# Mutating a nanobody against a DUF1802 family protein

The target is a DUF1802 family protein from Verrucomicrobiota: MAVFFKDWAVICEAIGQGEQDVILRKGGIHEGREGFSFKHEEFYLFPTLFHAQGDMVKAPWDELAPQLARGKAWELGDQVSIKYRCRVLKAETLTDWAEVQSLDSRHIWKEEIIRERFDWAGKGMSEGSIHVAYLKVEVLDEPLELHYEKSMGGCRSWLEMPL

The starting nanobody and first template, numbered sequentially like the target: QVQLVESGGGSVQAGGSLRLSCAASGYTFSILNIAWFRQAPGKGDERVAVILINLGLTNYADSVKGRFTISQDNAKNTVYLQMNSLKPEDTALYYCASKTRFSSGQDYDNWGQGTQVTVSS

In silico complex, binder last:
């Protein structure tokens, strides 16, 4: 069984190109008081075609994002190219906004996007949290080529499937 | 196993132009990006431009936007930095660096020796 983590296509490329080495996930997911944790230490990056990703990333990645996103989601039978595999070096939950801000040079999201993820409950920054995974990326020698199926869809972060 | 060699530095009057070259050799297919850095006397290093080799995507420091252009010639394994409208504050040692598919974290794993650029007023 292969494990895949879903993120925006532009984020997958930033990680694969060595310009991003963290994943930042919204806090407060119901997996205990510490929030969401990364379930797997190794995974492939599965690119999603979120239509607004160009509006939410820093220049110049906003220029690439429309080309990657195609303007709409994957359709059944589309060829999805899996180019990158990650290993989690460290994962933690941060509750201090200043620590989160110190990661700005390690990712391509605009600060306002990360602030919204940190203040997920809307109760102010003193009560915020965000999940961080620190990554080592591998560029695959040959991409895995998948054909998009219904089982790959939905609003979930993790996919598990046979290769 | 990537080696980087810069050339094209020199002296020029303010308002002038220079083109720097960064020639890559060795295990060049592993290169993900090449960046130009500069170090002025008494200052820290500044990344002035980067090019993502396979994507052609470029990015610039605010201090050089509109004046500097990074480009590549894949047939020659060479990256160029075209520097126009040069100012005395652009005086620095310029050097290129690469990240490869084998790089660890955010660190550049190959560095050139540098080429001096001097801009007189």
């Amino acid at each position: 069984m292969a494990v895949f983590f879903k993120d925006w296509a532009v984020i997958c490329e930033a990680i694969g190109q060595g310009e991003q080495d963290v994943i930042l996930r919204k806090g407060g997911i119901h997996e205990g008081r510490e929030g969401f944790s990364f379930k797997h230490e190794e995974f492939y990056l599965f690119p999603t075609l979120f239509h607004a990703q160009g509006d939410m990333v820093k220049a110049p990645w906003d220029e690439l994002a429309p080309q990657l996103a195609r303007g709409k989601a994957w359709e059944l039978g589309d060829q999805v190219s899996i180019k990158y595999r990650c290993r989690v070096l460290k994962a933690e939950t941060l509750t201090d906004w200043a620590e989160v801000q110190s990661l700005d040079s390690r990712h391509i999201w605009k600060e306002e996007i990360i602030r919204e993820r940190f203040d997920w409950a809307g109760k102010g920054m003193s009560e915020g949290s965000i999940h961080v995974a620190y990554l080592k990326v591998e560029v695959l020698d040959e991409p895995l080529e998948l054909h998009y199926e219904k089982s790959m869809g939905g609003c979930r972060s993790w996919l598990e499937m046979p290769l | 196993q990537v080696q980087l060699v810069e050339s094209g530095g020199g002296s020029v009057q303010a308002g002038g132009s220079l083109r720097l070259s960064c020639a890559a050799s060795g295990y060049t297919f592993s290169i993900l990006n090449i960046a130009w850095f500069r170090q002025a006397p008494g200052k820290g290093d500044e990344r002035v431009a980067v090019i993502l080799i396979n994507l052609g995507l470029t990015n610039y420091a605010d201090s050089v936007k509109g004046r500097f252009t990074i480009s590549q010639d894949n047939a020659k394994n060479t990256v160029y930095l075209q520097m126009n409208s040069l100012k005395p504050e652009d005086t620095a040692l310029y050097y290129c660096a690469s990240k490869t598919r084998f790089s660890s974290g955010q660190d550049y794993d190959n560095w050139g020796q540098g080429t001096q650029v001097t801009v007189s007023s």

Nothing here has been made or tested; all structures and binding effects are predictions.

## Step 1: L55I

Problem: Can I order L55I without worrying about losing binding?

Solution: Yes, predicted binding holds steady. Leu55 in CDR2 rests against target Gln17, and so does isoleucine, a hydrophobic side chain of the same size. The template stays as it is.

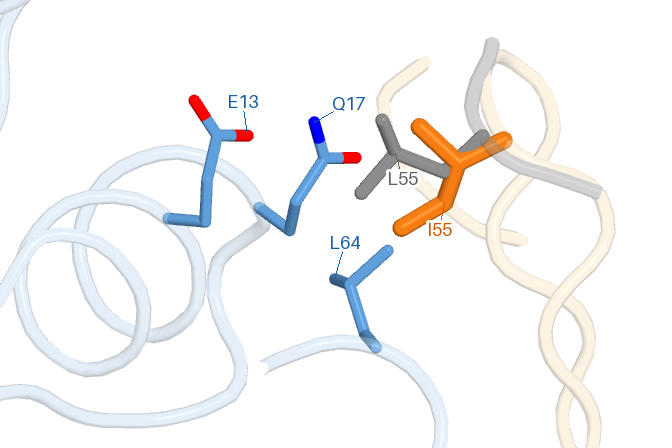
L55I near target Glu13, Gln17 and Leu64, with the old side chain gray, the new one orange and target residues blue. Here and below, any dashes link polar atoms that lie close in one sampled model; the text goes by what most predictions agree on, which may be fewer bonds.

## Step 2: N33R/R101E

Problem: Would N33R/R101E bind better or worse than the template?

Solution: Far worse, the model predicts, and it finds no reliable pose. In the template, Asn33 in CDR1 hydrogen-bonds to the backbone of target Gln17, while Arg101 in CDR3 grips target Val139 and forms a salt bridge with Asp141. Arginine may crowd the first site and glutamate may repel Asp141, but their effects cannot be separated.

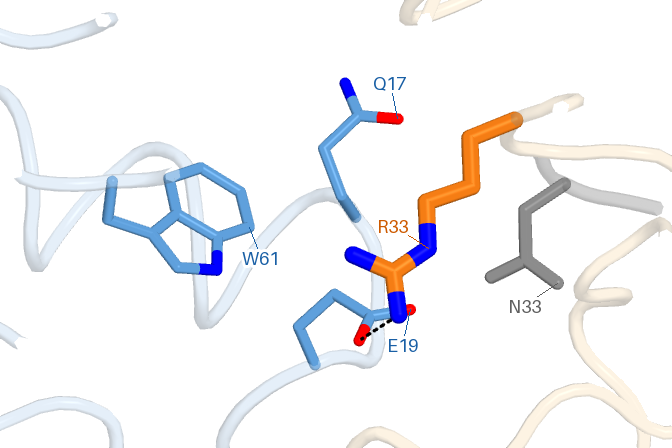
N33R beside target Gln17, Glu19 and Trp61.

## Step 3: L32T

Problem: Could you tell me whether L32T improves affinity?

Solution: No, predicted affinity drops sharply, and the binder's placement becomes uncertain. Leu32 in CDR1 lies against target Gln17 and Val139. Threonine is shorter and more polar, so it probably covers that surface poorly.

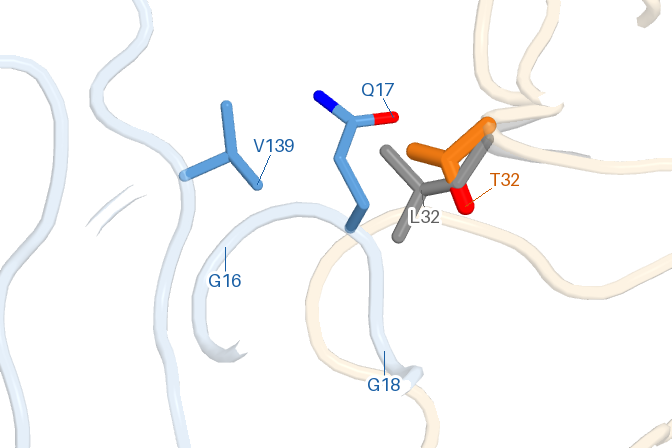
L32T, laid onto the earlier design's pose, near target Gln17 and Val139.

## Step 4: L52R

Problem: Is L52R likely to harm binding?

Solution: Yes, it is predicted to be very harmful, leaving no convincing complex. Leu52 in CDR2 nestles against target Gln17 and Trp61. A long, charged arginine is plausibly hard to bury there, even with the target's acidic Glu19 nearby.

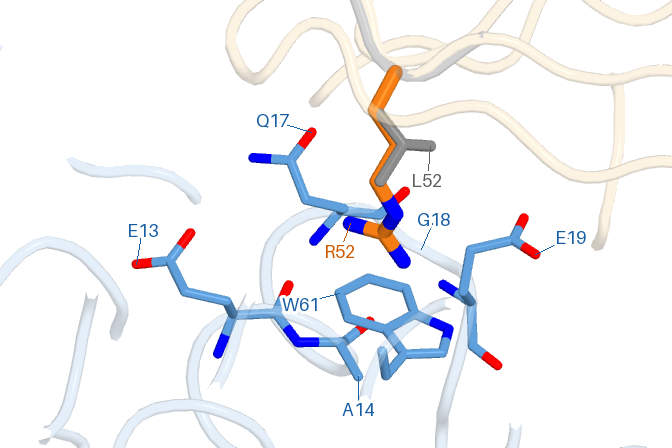
L52R, laid onto the earlier design's pose, near target Gln17, Glu19 and Trp61.

## Step 5: N59F

Problem: In the model, does N59F tighten or loosen the complex?

Solution: Neither; the modelled complex is about as tight as before. Asn59 in CDR2 touches target Pro60, and phenylalanine reaches Trp61 as well. The extra contact brings no clear benefit, so the template keeps asparagine.

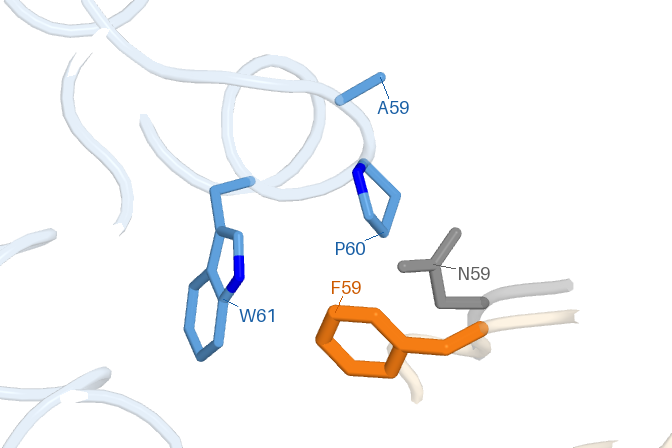
N59F beside target Ala59, Pro60 and Trp61.

## Step 6: L32I/Q106M

Problem: Would L32I/Q106M bind any differently from the template?

Solution: Yes, more strongly in the prediction. Ile32 keeps leucine's contact with target Gln17 but loses Val139. In CDR3, Gln106 hydrogen-bonds to target Asp21, whereas flexible methionine gives up that bond and lies along Glu19, Gln20 and Asp21. The broader packing may explain the gain, though neither mutation is tried alone. Both enter the template.

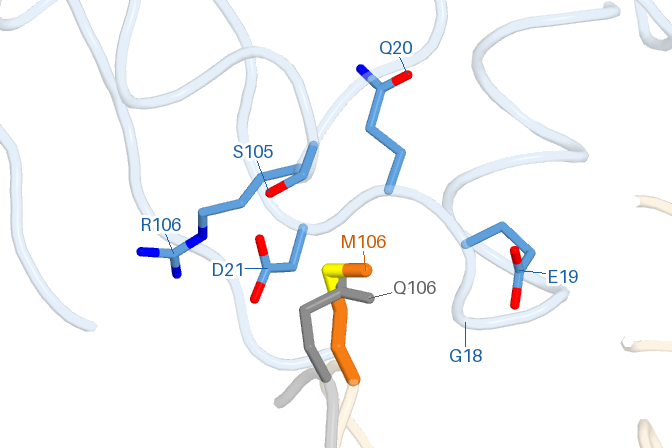
Q106M beside target Glu19, Gln20 and Asp21.

## Step 7: I32M/N59T

Problem: Can I order I32M/N59T without risking binding?

Solution: No, predicted binding falls steeply, with no trustworthy pose to inspect. The template's Ile32 sits on target Gln17, and its Asn59 on target Pro60. Methionine removes a branch at one site and threonine adds one at the other; either change in shape could be responsible.

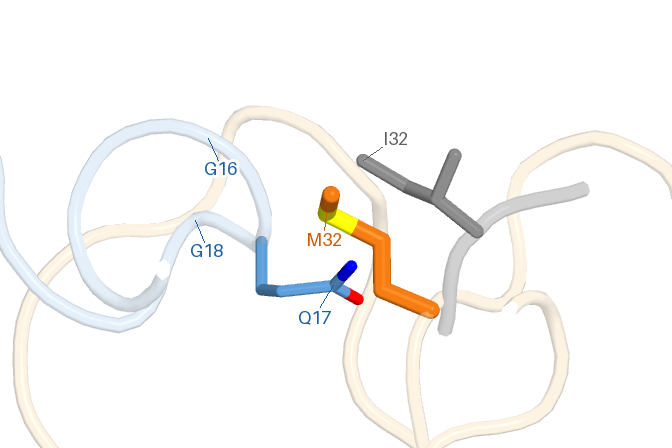
I32M near target Gly16, Gln17 and Gly18.

## Step 8: G105L

Problem: Would G105L bind better or worse than the template?

Solution: Worse, by prediction. Gly105 in CDR3 only grazes target Gly18 and Val137. Leucine makes firmer contact with both, but the binder's Met106 loses its hold on target Glu19 and Gln20. A side chain here seems to come at its neighbor's expense.

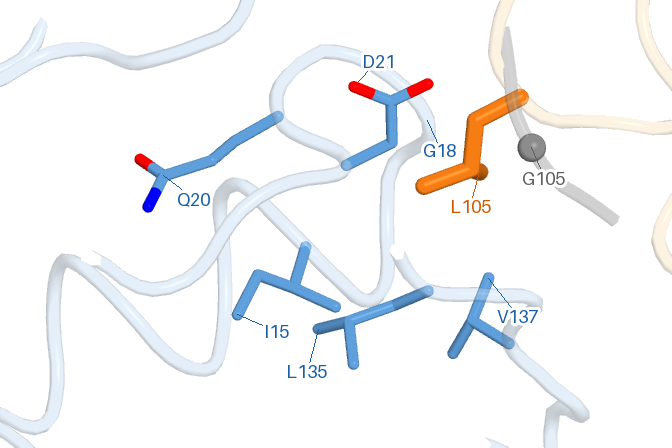
G105L near target Gly18, Gln20, Asp21 and Val137.

## Step 9: S103D

Problem: Could you tell me whether S103D improves affinity?

Solution: Yes, predicted affinity improves. Ser103 in CDR3 merely brushes target Val137. Aspartate forms a salt bridge with target Arg87, leans on Lys136 and makes a backbone-to-backbone hydrogen bond with Val137.

The binder's Arg101 and Ser104 also gain backbone bonds, to target Val139 and Val137 respectively, and its Asn33 bonds to target Glu19. A negative charge beside two basic residues appears to settle CDR3 along the target's strand. Asp103 joins the template.

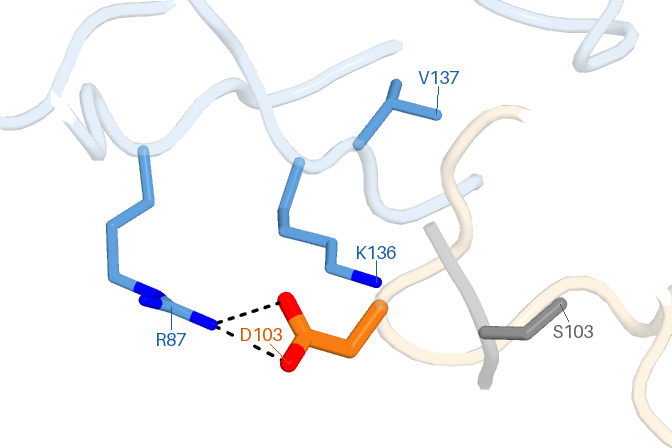
S103D beside target Arg87, Lys136 and Val137, with the old binder laid onto the new pose.

## Step 10: R101I/F102L

Problem: Is R101I/F102L likely to harm binding?

Solution: Yes, severely in the model, which cannot settle on a pose. The template's Arg101 packs against target Val139 and hydrogen-bonds to the backbones of Val139 and Leu140. Isoleucine has no polar side chain to offer. Phe102 hardly meets target Val137 but might support the shape of CDR3, so either mutation could matter.

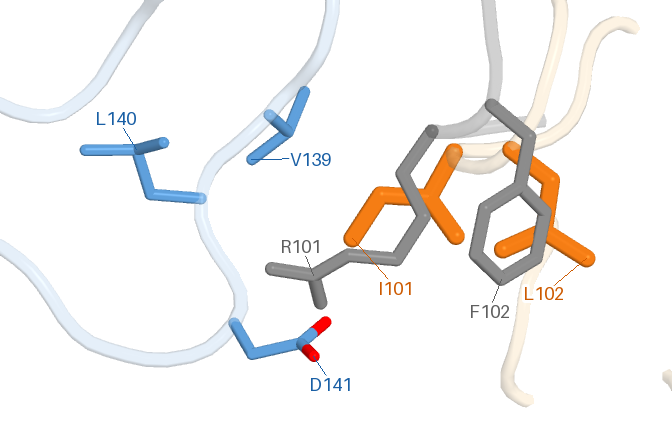
R101I/F102L near target Val139, Leu140 and Asp141.

## Step 11: I32W

Problem: In the model, does I32W tighten or loosen the complex?

Solution: It loosens the modelled complex. Tryptophan keeps isoleucine's contact with target Gln17 and adds Tyr84 and Val139, while CDR2 gains some packing. However, the binder's Arg101 loses its packing and backbone bond with Val139, and Asn33 loses its bond to target Glu19. The large ring probably competes with CDR3 for Val139.

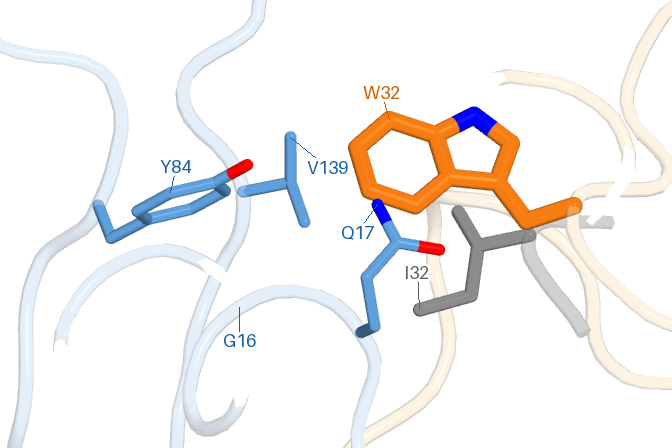
I32W near target Gln17, Tyr84 and Val139.

## Step 12: D103T

Problem: Would D103T bind any differently from the template?

Solution: Yes, it is predicted to bind more weakly. Neutral threonine gives up the salt bridge to target Arg87 and the Lys136 contact, and only skims Val137. Binder residues 101, 103 and 104 all lose hydrogen bonds to the target backbone, supporting the idea that aspartate anchors the loop.

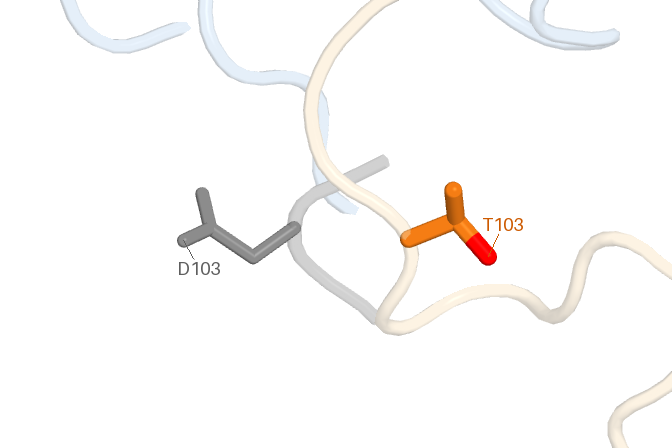
D103T, with the old binder laid onto the new pose and no target residue close enough to draw.

## Step 13: S104F

Problem: Can I order S104F without worrying about losing binding?

Solution: Yes, predicted binding improves greatly. Ser104 in CDR3 offers just a backbone bond to target Val137. Phenylalanine keeps it and packs against Gly16, Gly18, Val137, Glu138 and Val139. Glycines have no side chains, so they likely leave room for a flat ring to lie close to the backbone.

The binder's Met106 also gains a backbone hydrogen bond to target Asp21 and a contact with Arg106, although Asn33 lets go of target Glu19. The template takes on Phe104.

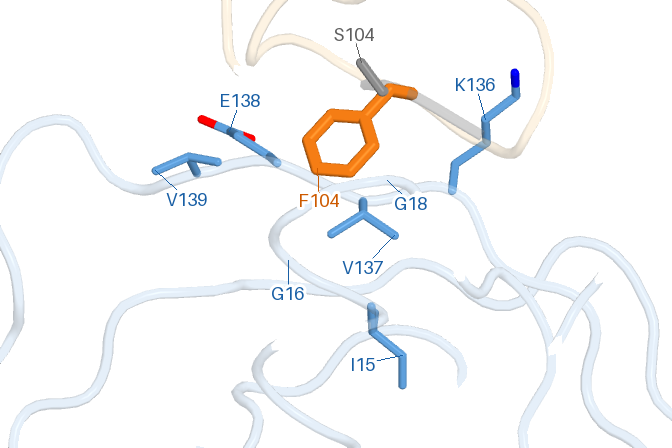
S104F among target Gly16, Gly18, Val137, Glu138 and Val139.

## Step 14: L55V/D103E

Problem: Would L55V/D103E bind better or worse than the template?

Solution: Worse, according to the prediction. Val55 still touches target Gln17, and Glu103 keeps aspartate's interactions with target Arg87, Lys136 and Val137. The contacts do not explain the drop or show which mutation causes it.

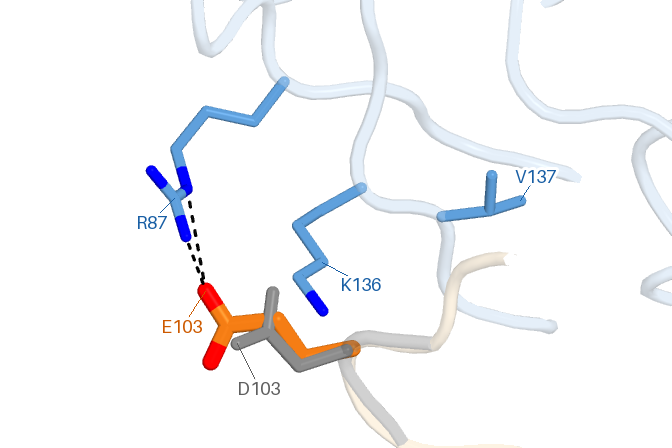
D103E beside target Arg87, Lys136 and Val137.

## Step 15: G105Y

Problem: Could you tell me whether G105Y improves affinity?

Solution: No, predicted affinity drops heavily. Like glycine, tyrosine makes only glancing contacts, but its neighbors rearrange. The binder's Asp103 loses target Arg87 and Lys136, which Phe104 now touches, and Arg101 loses its backbone bond with target Val139. As with leucine, bulk here seems to disturb CDR3.

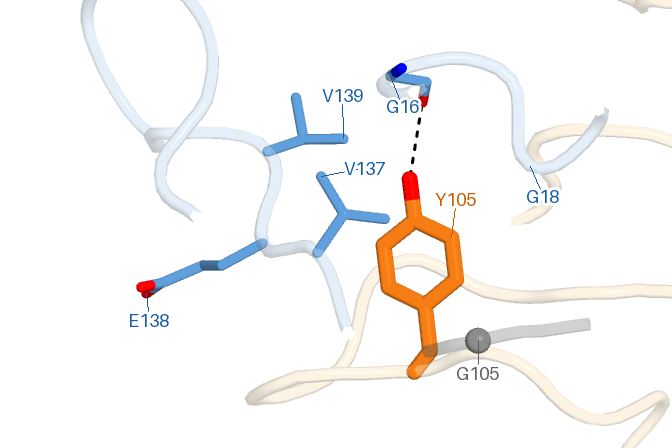
G105Y near target Gly18, Val137 and Val139, with the old binder laid onto the new pose.

## Step 16: I32V/F104L

Problem: Is I32V/F104L likely to harm binding?

Solution: Yes, the model expects weaker binding. Val32 still meets target Gln17, and Asn33 regains its bond to target Glu19. Leu104 keeps target Gly18 and Val137, including the backbone bond, but misses Gly16, Glu138 and Val139. Losing the ring's coverage is a plausible cause, though valine may contribute.

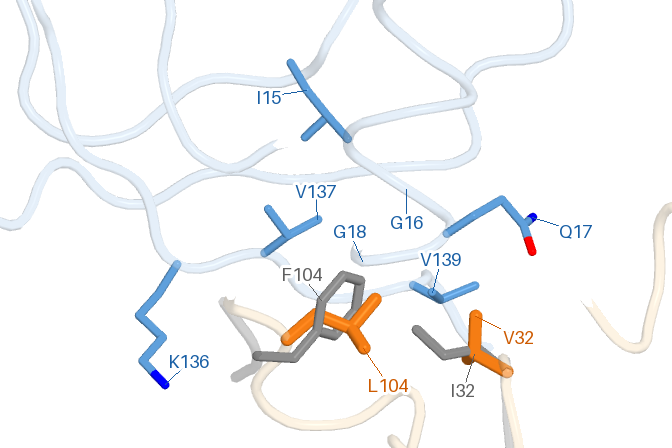
I32V/F104L near target Gly16, Gln17, Gly18, Val137 and Val139.

## Step 17: L52F/K99R

Problem: In the model, does L52F/K99R tighten or loosen the complex?

Solution: It loosens the modelled complex considerably. Phe52 touches target Gln17, Glu19 and Trp61, just as leucine does. In CDR3, Arg99 keeps lysine's hydrogen bond to the backbone of target Gly18, adds one to Gln17 and forms a salt bridge with Glu19.

Yet the binder's Asp103 loses target Arg87 and Lys136, and Arg101 loses its backbone bond with target Val139. One or both larger side chains may shift the binder away from that strand.

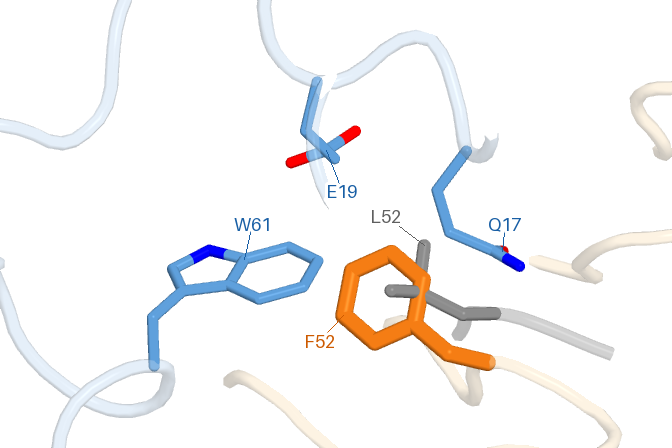
L52F beside target Gln17, Glu19 and Trp61.

## What this target wants from a binder

The best design carries L32I/S103D/S104F/Q106M and is predicted to bind far better than the starting nanobody, with a confidently modelled interface: QVQLVESGGGSVQAGGSLRLSCAASGYTFSIINIAWFRQAPGKGDERVAVILINLGLTNYADSVKGRFTISQDNAKNTVYLQMNSLKPEDTALYYCASKTRFDFGMDYDNWGQGTQVTVSS

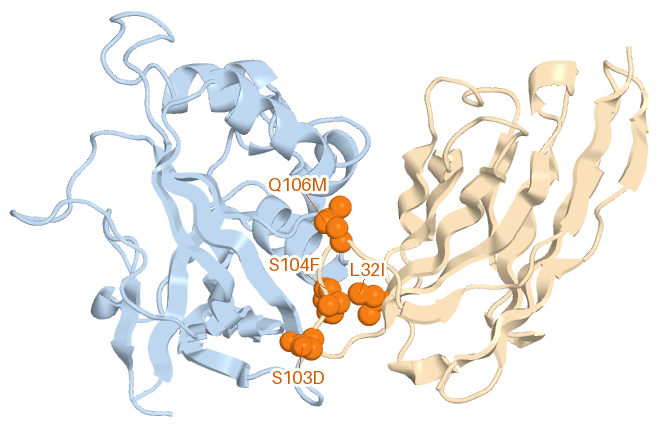
The whole complex, with the target pale blue, the binder pale orange and side chains that differ from the start as orange spheres.

The predictions favor a CDR3 that pairs its backbone with target Val137 and Val139. The clearest gains come from a short acidic side chain at binder position 103, facing target Arg87 and Lys136, and an aromatic ring at 104, covering target Gly16, Gly18 and Val137 to Val139. Around these, they favor keeping Arg101, a small and flexible Gly105, and Met106 along target Glu19 to Asp21.

Around target Gln17, medium-sized aliphatic side chains suit binder positions 32, 52 and 55. The binder's Asn33 and Lys99 hydrogen-bond to the target backbone, framework Arg47 pairs with target Glu19, and Leu57 rests on target Pro60 and Trp61.

The predictions argue against threonine or tryptophan at binder position 32, arginine at 52, a neutral residue such as serine or threonine at 103, and bulk at 105. Above all, they discourage adding local contacts at the cost of CDR3's hold on the target strand.